Minibinder substitutions against a halobacterial response regulator receiver domain

The target is a response regulator receiver domain-containing protein from Halobacteria.

Target sequence: MTTQSGRPENLLVVEDNPGDSRLIEEGFREANSEATLHVVSTGEEALDFVHLRGEYEAAPEPDLILLDWNLPAMDGERLLSELQAAYEDVPVAIMTGSQATEAAIRSVAPDADAYLTKPTEPTAYVDLVRSIY

Starting binder sequence: PPNYFASPEERRAFSKKSLRHNYRVLMGGREPTDAQVEEMYAELERNGFDRLPIDVVRDFLAR

Here is the predicted structure of the unmutated complex.
């Protein structure tokens, strides 16, 4: 049996908006996280990451996946299903822009591990991070 | 600060999944027992969820 003492934590963040990805990164920094954030901007990159394809062939197993629901050019239901199939024991949290959208997402994609509304204030991202990480 | 989980049940399930995952990673793929997960979750809850799941697992394994 191999014990991985000191293994760094790895988070996969699927977010196409660089402003939002920066806020997420700042939230983790403010929470004093030592995790490595792997930010991908498309659903295709996310699938390549979890399937170890192309530039992601040496990607680590994520410890948490944060999935922005509003990715362009990608069916969110399909993406969620493929991410969960790739890493069944890894929590997947969907991020959305509003509580109304959150309820709609739960209706069509009920199998995510969490559904989170992005804070309206940039300074609240540390609280979001602390609630899920 | 706002609660970002829709319900306490969702928070509990999410937190336990994170604890199981972190335990598996640190233990080379070995599964925790349900009792171990409950103990680690109780520690998260006792601290008001101010601790990271990975840190709770590390402390649990160090005992």
């Amino acid at each position: 049996m191999t014990t991985q003492s000191g293994r760094p934590e790895n988070l996969l963040v699927v977010e196409d908006n660089p402003g939002d990805s920066r806020l997420i990164e700042e939230g983790f920094r403010e929470a004093n996280s030592e995790a490595t954030l792997h930010v991908v901007s498309t659903g295709e990159e996310a699938l390549d990451f979890v399937h170890l394809r192309g530039e992601y062939e040496a990607a680590p197993e994520p410890d948490l996946i944060l999935l922005d629901w509003n990715l362009p050019a990608m069916d969110g239901e399909r993406l969620l299903s493929e991410l969960q199939a790739a890493y069944e024991d890894v929590p997947v949290a969907i991020m959305t822009g509003s509580q109304a959208t959150e309820a709609a997402i739960r209706s069509v994609a009920p199998d995510a591990d969490a559904y989170l509304t992005k804070p309206t204030e940039p300074t609240a991202y540390v609280d979001l991070v602390r609630s899920i990480y | 600060p706002p609660n970002y989980f829709a319900s306490p049940e969702e928070r509990r399930a999410f937190s336990k999944k994170s604890l199981r995952h972190n335990y598996r990673v640190l233990m080379g793929g070995r599964e925790p027992t349900d009792a171990q997960v409950e103990e680690m979750y109780a520690e998260l809850e006792r601290n008001g969820f101010d601790r990271l799941p990975i840190d709770v697992v590390r402390d649990f394994l160090a005992r």

All structures and binding changes here are computed predictions, not laboratory measurements.

Mutant 1. With Phe5→Leu/Leu52→Trp, the binder is predicted to grip the target worse than its parent, the starting design. Phe5 lies in a loop against target Ala114, Ser131 and Ile132, and the smaller leucine no longer reaches Ile132. Trp52, in another loop, keeps the contact with target Tyr133 and adds Ala31, while binder Glu10 slips off target Ala114. Lost packing may outweigh the gain, and neither substitution is kept.

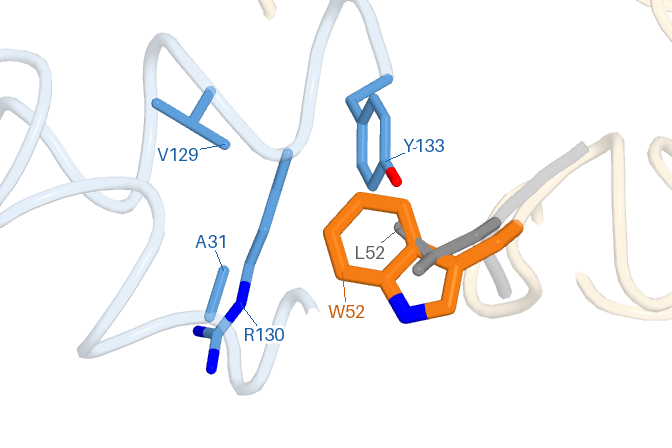
Leu52→Trp near target Ala31 and Tyr133, with the old side chain gray, the new one orange and target residues blue. Each close-up shows one of several predicted models, with close polar atoms joined by dashes; the text follows the consensus of the predictions, so the two can differ.

Mutant 2. The Glu10→Leu/Leu52→Lys mutant's predicted engagement with the target fades. Glu10, in the first helix, forms a salt bridge with target Arg106. Leucine cannot, and in a changed binding pose it settles against target Leu64, Ala114 and Ile132. Lys52 gives up the packing on target Tyr133 and finds no lasting partner. Either loss could be responsible, and the parent stays.

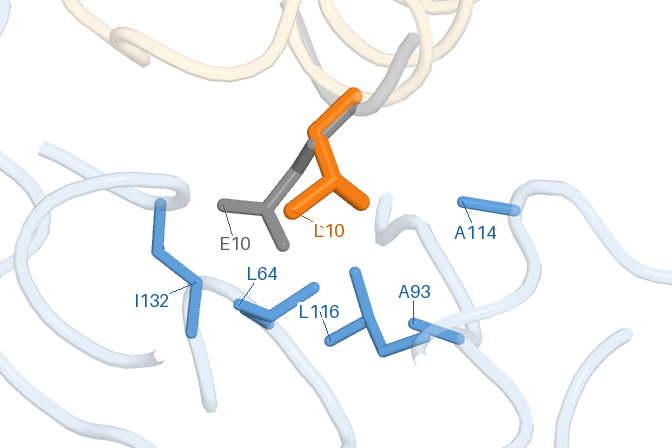
Glu10→Leu near target Leu64, Ala114 and Ile132, with the old binder laid onto the new pose.

Mutant 3. Judged against the parent, the predicted hold of Glu10→Tyr/Arg24→Tyr is far looser. Both original residues make salt bridges from the first helix, Glu10 to target Arg106 and Arg24 to target Asp89. Uncharged tyrosines can replace neither, a plausible cause, although the mutant yields no reliable pose to inspect. It is dropped.

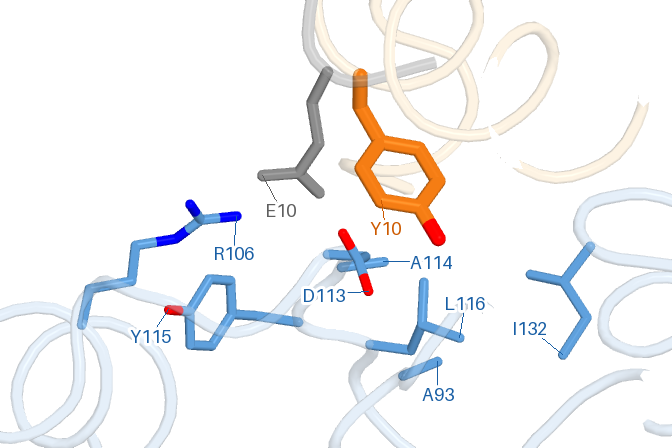
Glu10→Tyr near target Arg106 and Ala114, with the mutant laid onto the parent's pose.

Mutant 4. Predicted binding strength for Glu10→Gln/Phe14→Leu is far lower than for the parent. Phe14, in the first helix, covers a largely nonpolar patch of target Leu64, Pro91, Ala93, Ala114 and Ile132, and also touches Asp113. Leucine probably fills less of it, and glutamine lacks the charge that pairs with target Arg106. The mutant's placement is too uncertain to check either idea, and the parent stays.

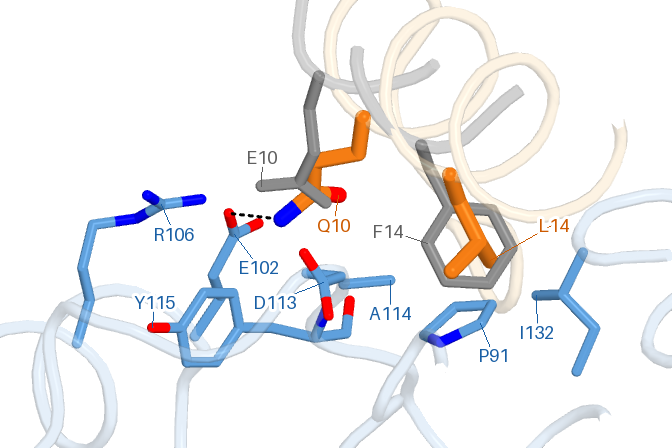
Glu10→Gln/Phe14→Leu near target Pro91, Arg106, Ala114 and Ile132.

Mutant 5. The modelled grip of Tyr4→Ala/Lys17→Arg loosens sharply. The loop residue Tyr4 rests on target Pro119, Asp127, Leu128 and Ser131, a surface alanine is too small to cover. Lys17, in the first helix, pairs with target Asp113 and hydrogen-bonds to the Glu88 backbone. Arginine keeps the charge but has a broader tip. No dependable pose emerges, the two effects cannot be separated, and both substitutions are discarded.

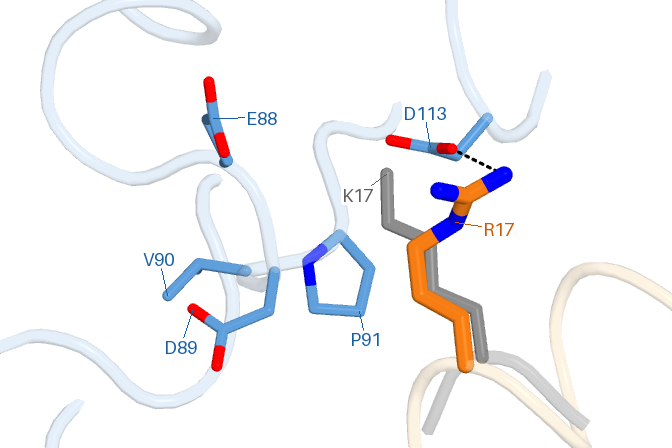
Lys17→Arg near target Glu88, Asp89, Pro91 and Asp113.

Mutant 6. Phe5→Trp/Leu26→Asp is predicted to bind less strongly than the parent. Trp5 keeps the phenylalanine's contacts and adds target Leu116, but neighboring binder Tyr4 loses target Ser131. Leu26, in the first helix, only grazes target Thr3 and Gln4, and aspartate makes no stable contact. These small shifts do not clearly explain the decline, and the parent stays.

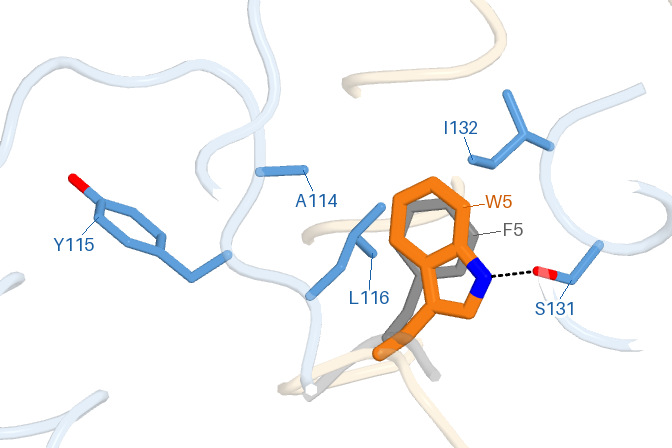
Phe5→Trp near target Ala114, Leu116, Ser131 and Ile132.

Mutant 7. With His21→Met, the binder is predicted to grip the target far worse, and it has no well-defined pose. His21 projects from the first helix and hydrogen-bonds to target Asp63. Methionine offers the carboxylate no donor, which suggests that this acidic spot needs a polar partner. His21 stays in the parent.

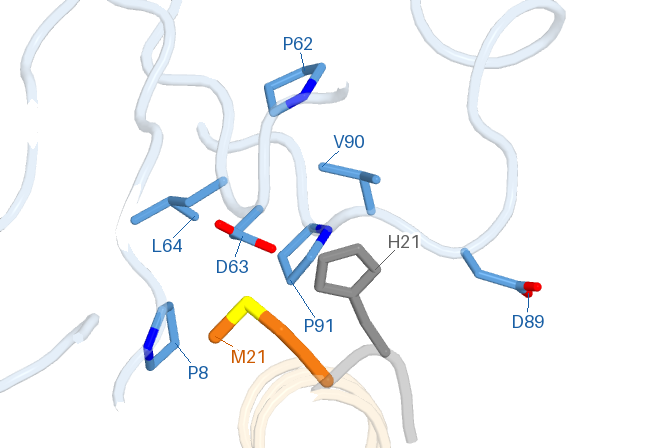
His21→Met near target Asp63, Asp89 and Pro91.

Mutant 8. The Glu10→Asp/Leu26→Val mutant's engagement with the target likely weakens in the prediction. Asp10 keeps the salt bridge to target Arg106 but, being one carbon shorter, no longer lies against Ala114. Val26 only brushes target Gln4. Reach may therefore matter as well as charge at position 10, though the valine could contribute. Neither is kept.

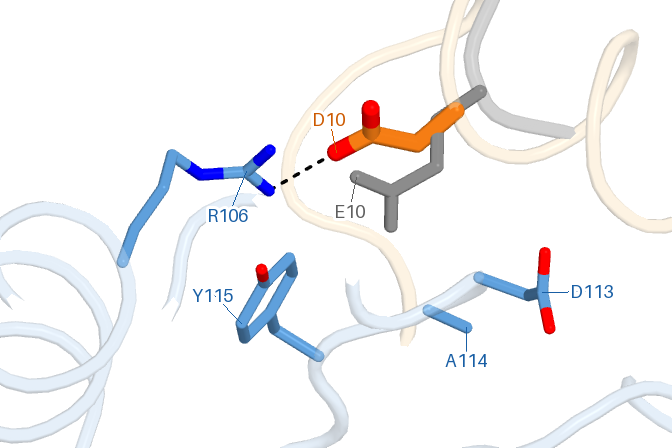
Glu10→Asp near target Arg106 and Ala114.

Mutant 9. Judged against the parent, the predicted hold of Ser18→Val/His21→Arg is far firmer. Both positions are in the first helix. Ser18 hardly meets target Pro91, whereas valine packs against Pro91 and Tyr133. Where histidine reached only target Asp63, Arg21 forms salt bridges with Glu61, Asp63 and Asp89, hydrogen-bonds to the Pro62 backbone and leans on Val90. Its long, positive side chain appears to suit this acidic cluster despite nearby target Arg7. Binder Phe5 also gains target Leu116, and binder Asn22 bonds to Tyr133. The substitutions share the credit, and this mutant becomes the parent.

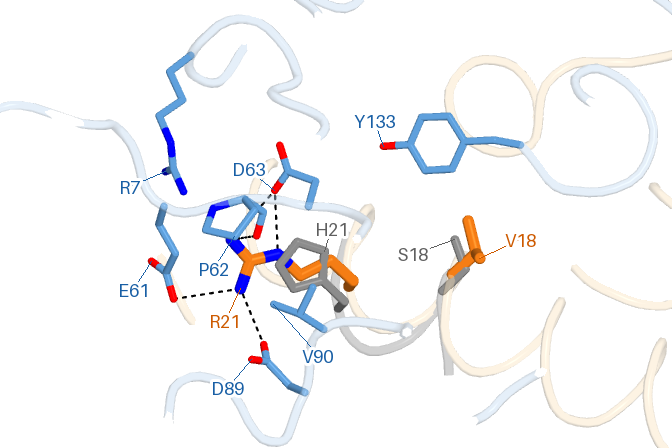
Ser18→Val/His21→Arg near target Glu61, Asp63, Asp89 and Tyr133.

Mutant 10. Predicted binding strength for Leu52→Gln is higher than for the parent. In this parent, Leu52 rests against target Ser33. Glutamine instead hydrogen-bonds to the backbone of target Ala31, while binder Asn22 loses its bond to target Tyr133. A neutral amide seems a better match than leucine for the polar groups at this edge of the site. Gln52 is carried forward.

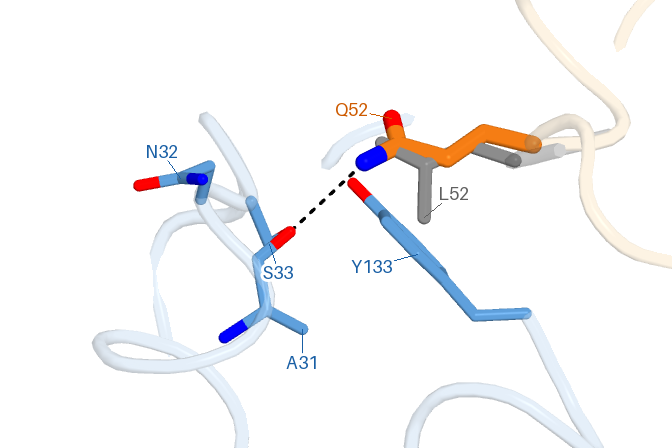
Leu52→Gln near target Ala31, Ser33 and Tyr133.

Mutant 11. The modelled grip of Arg11→Gly neither tightens nor loosens appreciably. Arg11, in the first helix, makes only glancing contact with target Ser131, and glycine makes none that persists. The side chain apparently adds little to the interface, and the parent is retained.

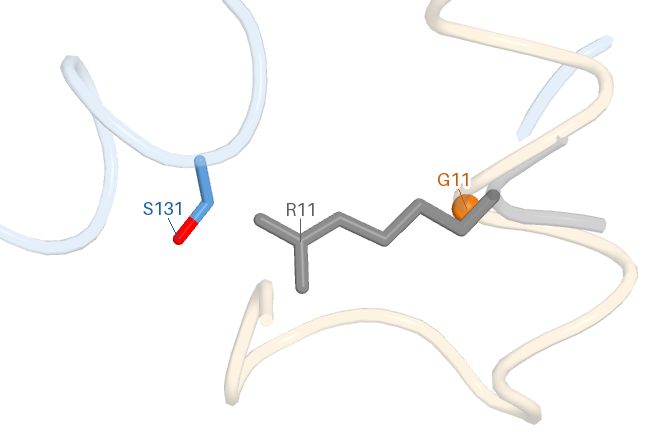
Arg11→Gly near target Ser131.

Mutant 12. Glu10→Asp/Arg21→Lys/Leu26→Val is predicted to bind far less strongly than the parent. Lys21 keeps salt bridges to target Glu61 and Asp63, but loses the one to Asp89 and the hydrogen bond to the Pro62 backbone. Asp10 again pairs with target Arg106 without touching Ala114, and Val26 has no stable contact. Lysine's single amino group probably cannot span the cluster as arginine does. However, the other two substitutions already lowered predicted binding in mutant 8, so lysine cannot take all the blame. None is kept.

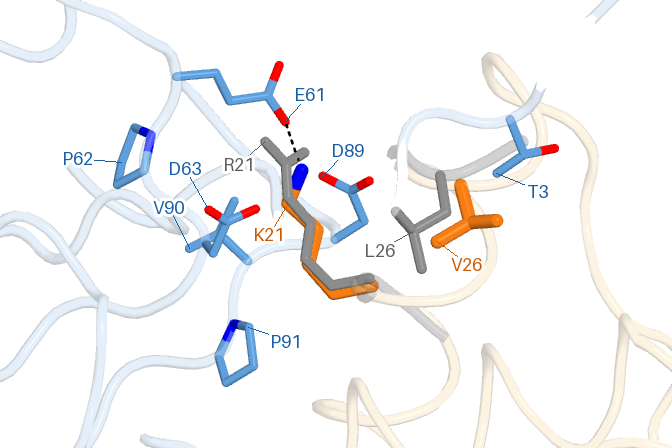
Arg21→Lys/Leu26→Val near target Thr3, Glu61, Asp63 and Asp89.

Mutant 13. With Asn22→Phe/Leu26→Gly/Asp59→Glu, the binder is predicted to grip the target better. Asn22, in the first helix, has no lasting contact in the parent, whereas phenylalanine lies against target Glu9 and Tyr133. Gly26 gives up a faint touch on target Thr2, and position 59, in the third helix, has no stable contact before or after. Binder Arg21 gains target Pro91, Val25 gains target Asp63, and the Asp50 backbone bonds to target Arg130, while binder Phe5 loses target Ser131 and Ile132. The new aromatic packing is a plausible contributor but is not tested alone. All three substitutions enter the parent.

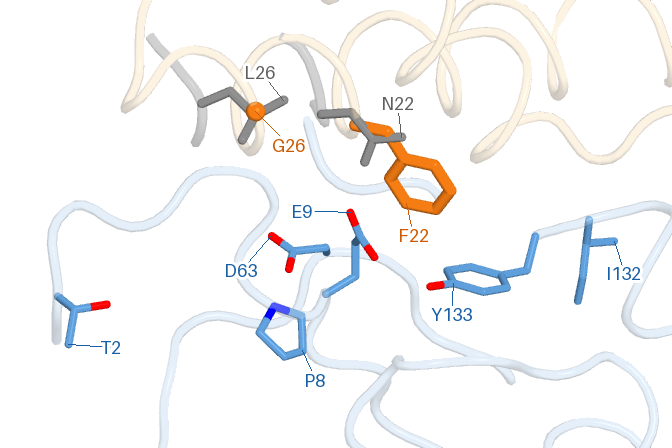
Asn22→Phe/Leu26→Gly near target Thr2, Glu9 and Tyr133.

Mutant 14. The Pro53→Glu mutant's predicted engagement with the target fades sharply, leaving no trustworthy pose. Pro53, at the start of the third helix, packs against target Ile132 and Tyr133. Glutamate replaces a rigid, nonpolar ring with a flexible, charged side chain, which may spoil both that packing and the local backbone shape. Proline is retained.

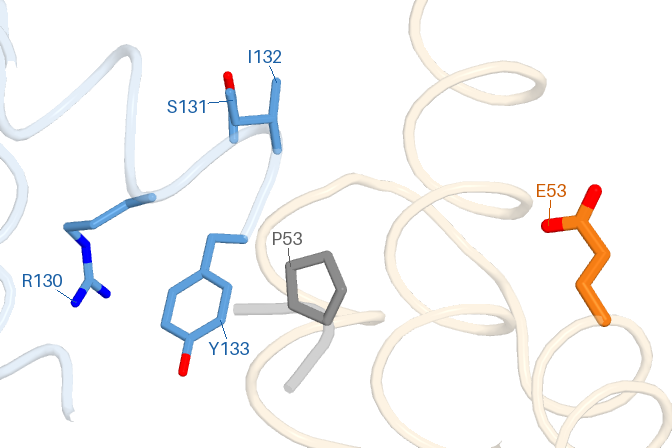
Pro53→Glu near target Ile132 and Tyr133, with the mutant laid onto the parent's pose.

Mutant 15. Judged against the parent, the predicted hold of Phe14→Trp is about as firm. Tryptophan keeps the phenylalanine's contacts, adds target Val92 and hydrogen-bonds to the Ile132 backbone. Meanwhile, binder Tyr4 loses target Pro119 and binder Pro53 loses target Ile132. The patch seems to accept a larger ring, with losses elsewhere perhaps cancelling the gains. Phe14 stays.

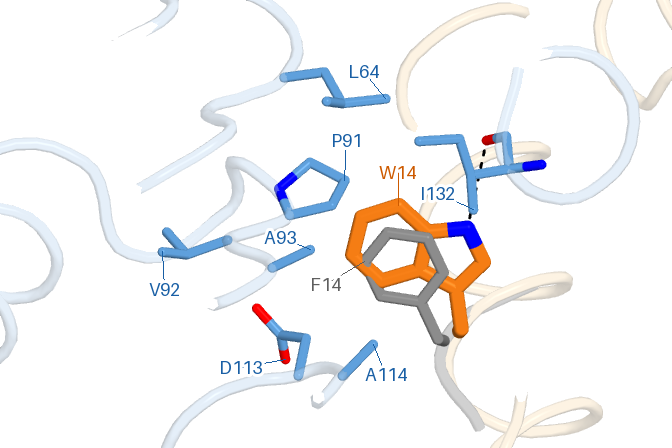
Phe14→Trp near target Leu64, Pro91, Val92 and Ile132.

Mutant 16. Predicted binding strength for Val25→Arg is roughly level with the parent's. Val25, late in the first helix, packs on target Arg7 and Asp63. Arginine gives up Arg7 but forms a salt bridge with Asp63 and a hydrogen bond to the Pro8 backbone. Since binder Arg21 already pairs with Asp63, another positive charge may add little. The parent is unchanged.

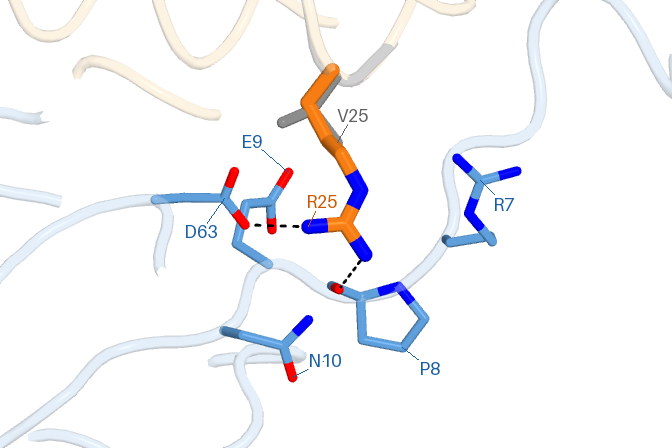
Val25→Arg near target Arg7, Pro8 and Asp63.

Mutant 17. The modelled grip of Val25→Arg/Gly26→Leu loosens greatly. Arg25 again pairs with target Asp63 and now bonds to the backbones of both Arg7 and Pro8. Leu26, like glycine, makes no lasting contact, yet binder Gln52 loses target Arg130, which it bonds to in this parent, and binder Pro53 loses target Ile132. Because Val25→Arg alone is neutral, the comparison implicates Leu26, at least beside Arg25. Its own contacts do not explain the effect, which may be indirect. The parent stays.

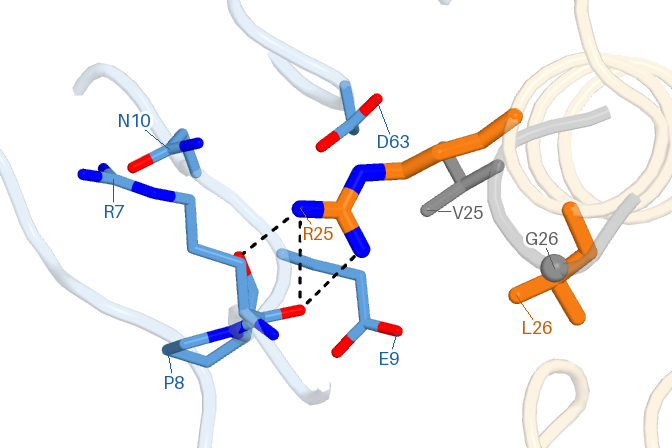
Val25→Arg/Gly26→Leu near target Arg7, Pro8 and Asp63.

The best design is mutant 13, which carries Ser18→Val/His21→Arg/Asn22→Phe/Leu26→Gly/Leu52→Gln/Asp59→Glu. It is predicted to bind far better than the starting design, with a confidently modelled interface.

Final binder sequence: PPNYFASPEERRAFSKKVLRRFYRVGMGGREPTDAQVEEMYAELERNGFDRQPIDVVREFLAR

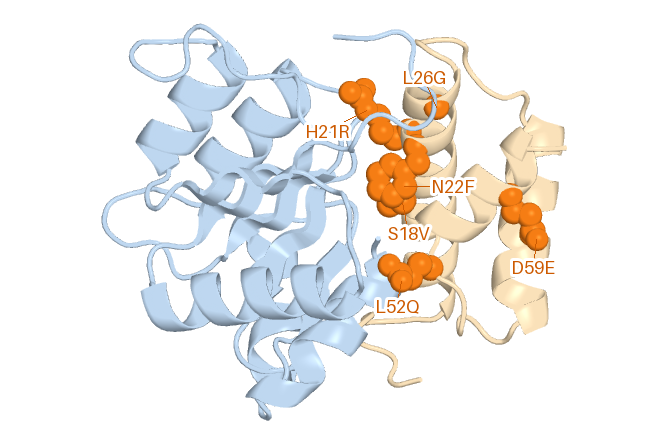
The final complex, with the target pale blue, the binder pale orange and side chains that differ from the start as orange spheres.

The predictions favor a binder whose first helix combines nonpolar packing with well-placed charges. Position 14 takes an aromatic ring, phenylalanine or tryptophan, over the patch around target Leu64, Ala93 and Ile132. Arginine at 21 serves the acidic cluster of target Glu61, Asp63 and Asp89, while binder Lys17 and Arg24 pair with target Asp113 and Asp89. Glutamate at 10 reaches both target Arg106 and Ala114. Binder Val18 on target Pro91 and binder Phe22 on target Tyr133 add packing, although each arrives with other substitutions.

Around this helix, the favored design keeps Tyr4 on target Pro119 and Leu128, and Phe5 on target Ala114 and Leu116. Its neutral, polar Gln52 bonds to target Arg130, Pro53 and Ile54 meet target Tyr133, and Arg58 pairs with target Glu9 and Glu34. Glycine is preferred at 26, while position 11 tolerates glycine and position 25 tolerates arginine.

The clearest things to avoid, by these predictions, are methionine at 21, glutamate at 53 and leucine at 26 beside Arg25. Mutants that replace Glu10, shrink the aromatics at 4, 5 or 14, or put lysine at 21 also fare worse, though always with other substitutions present. Added contacts alone do not ensure better predicted binding, especially when existing ones are lost.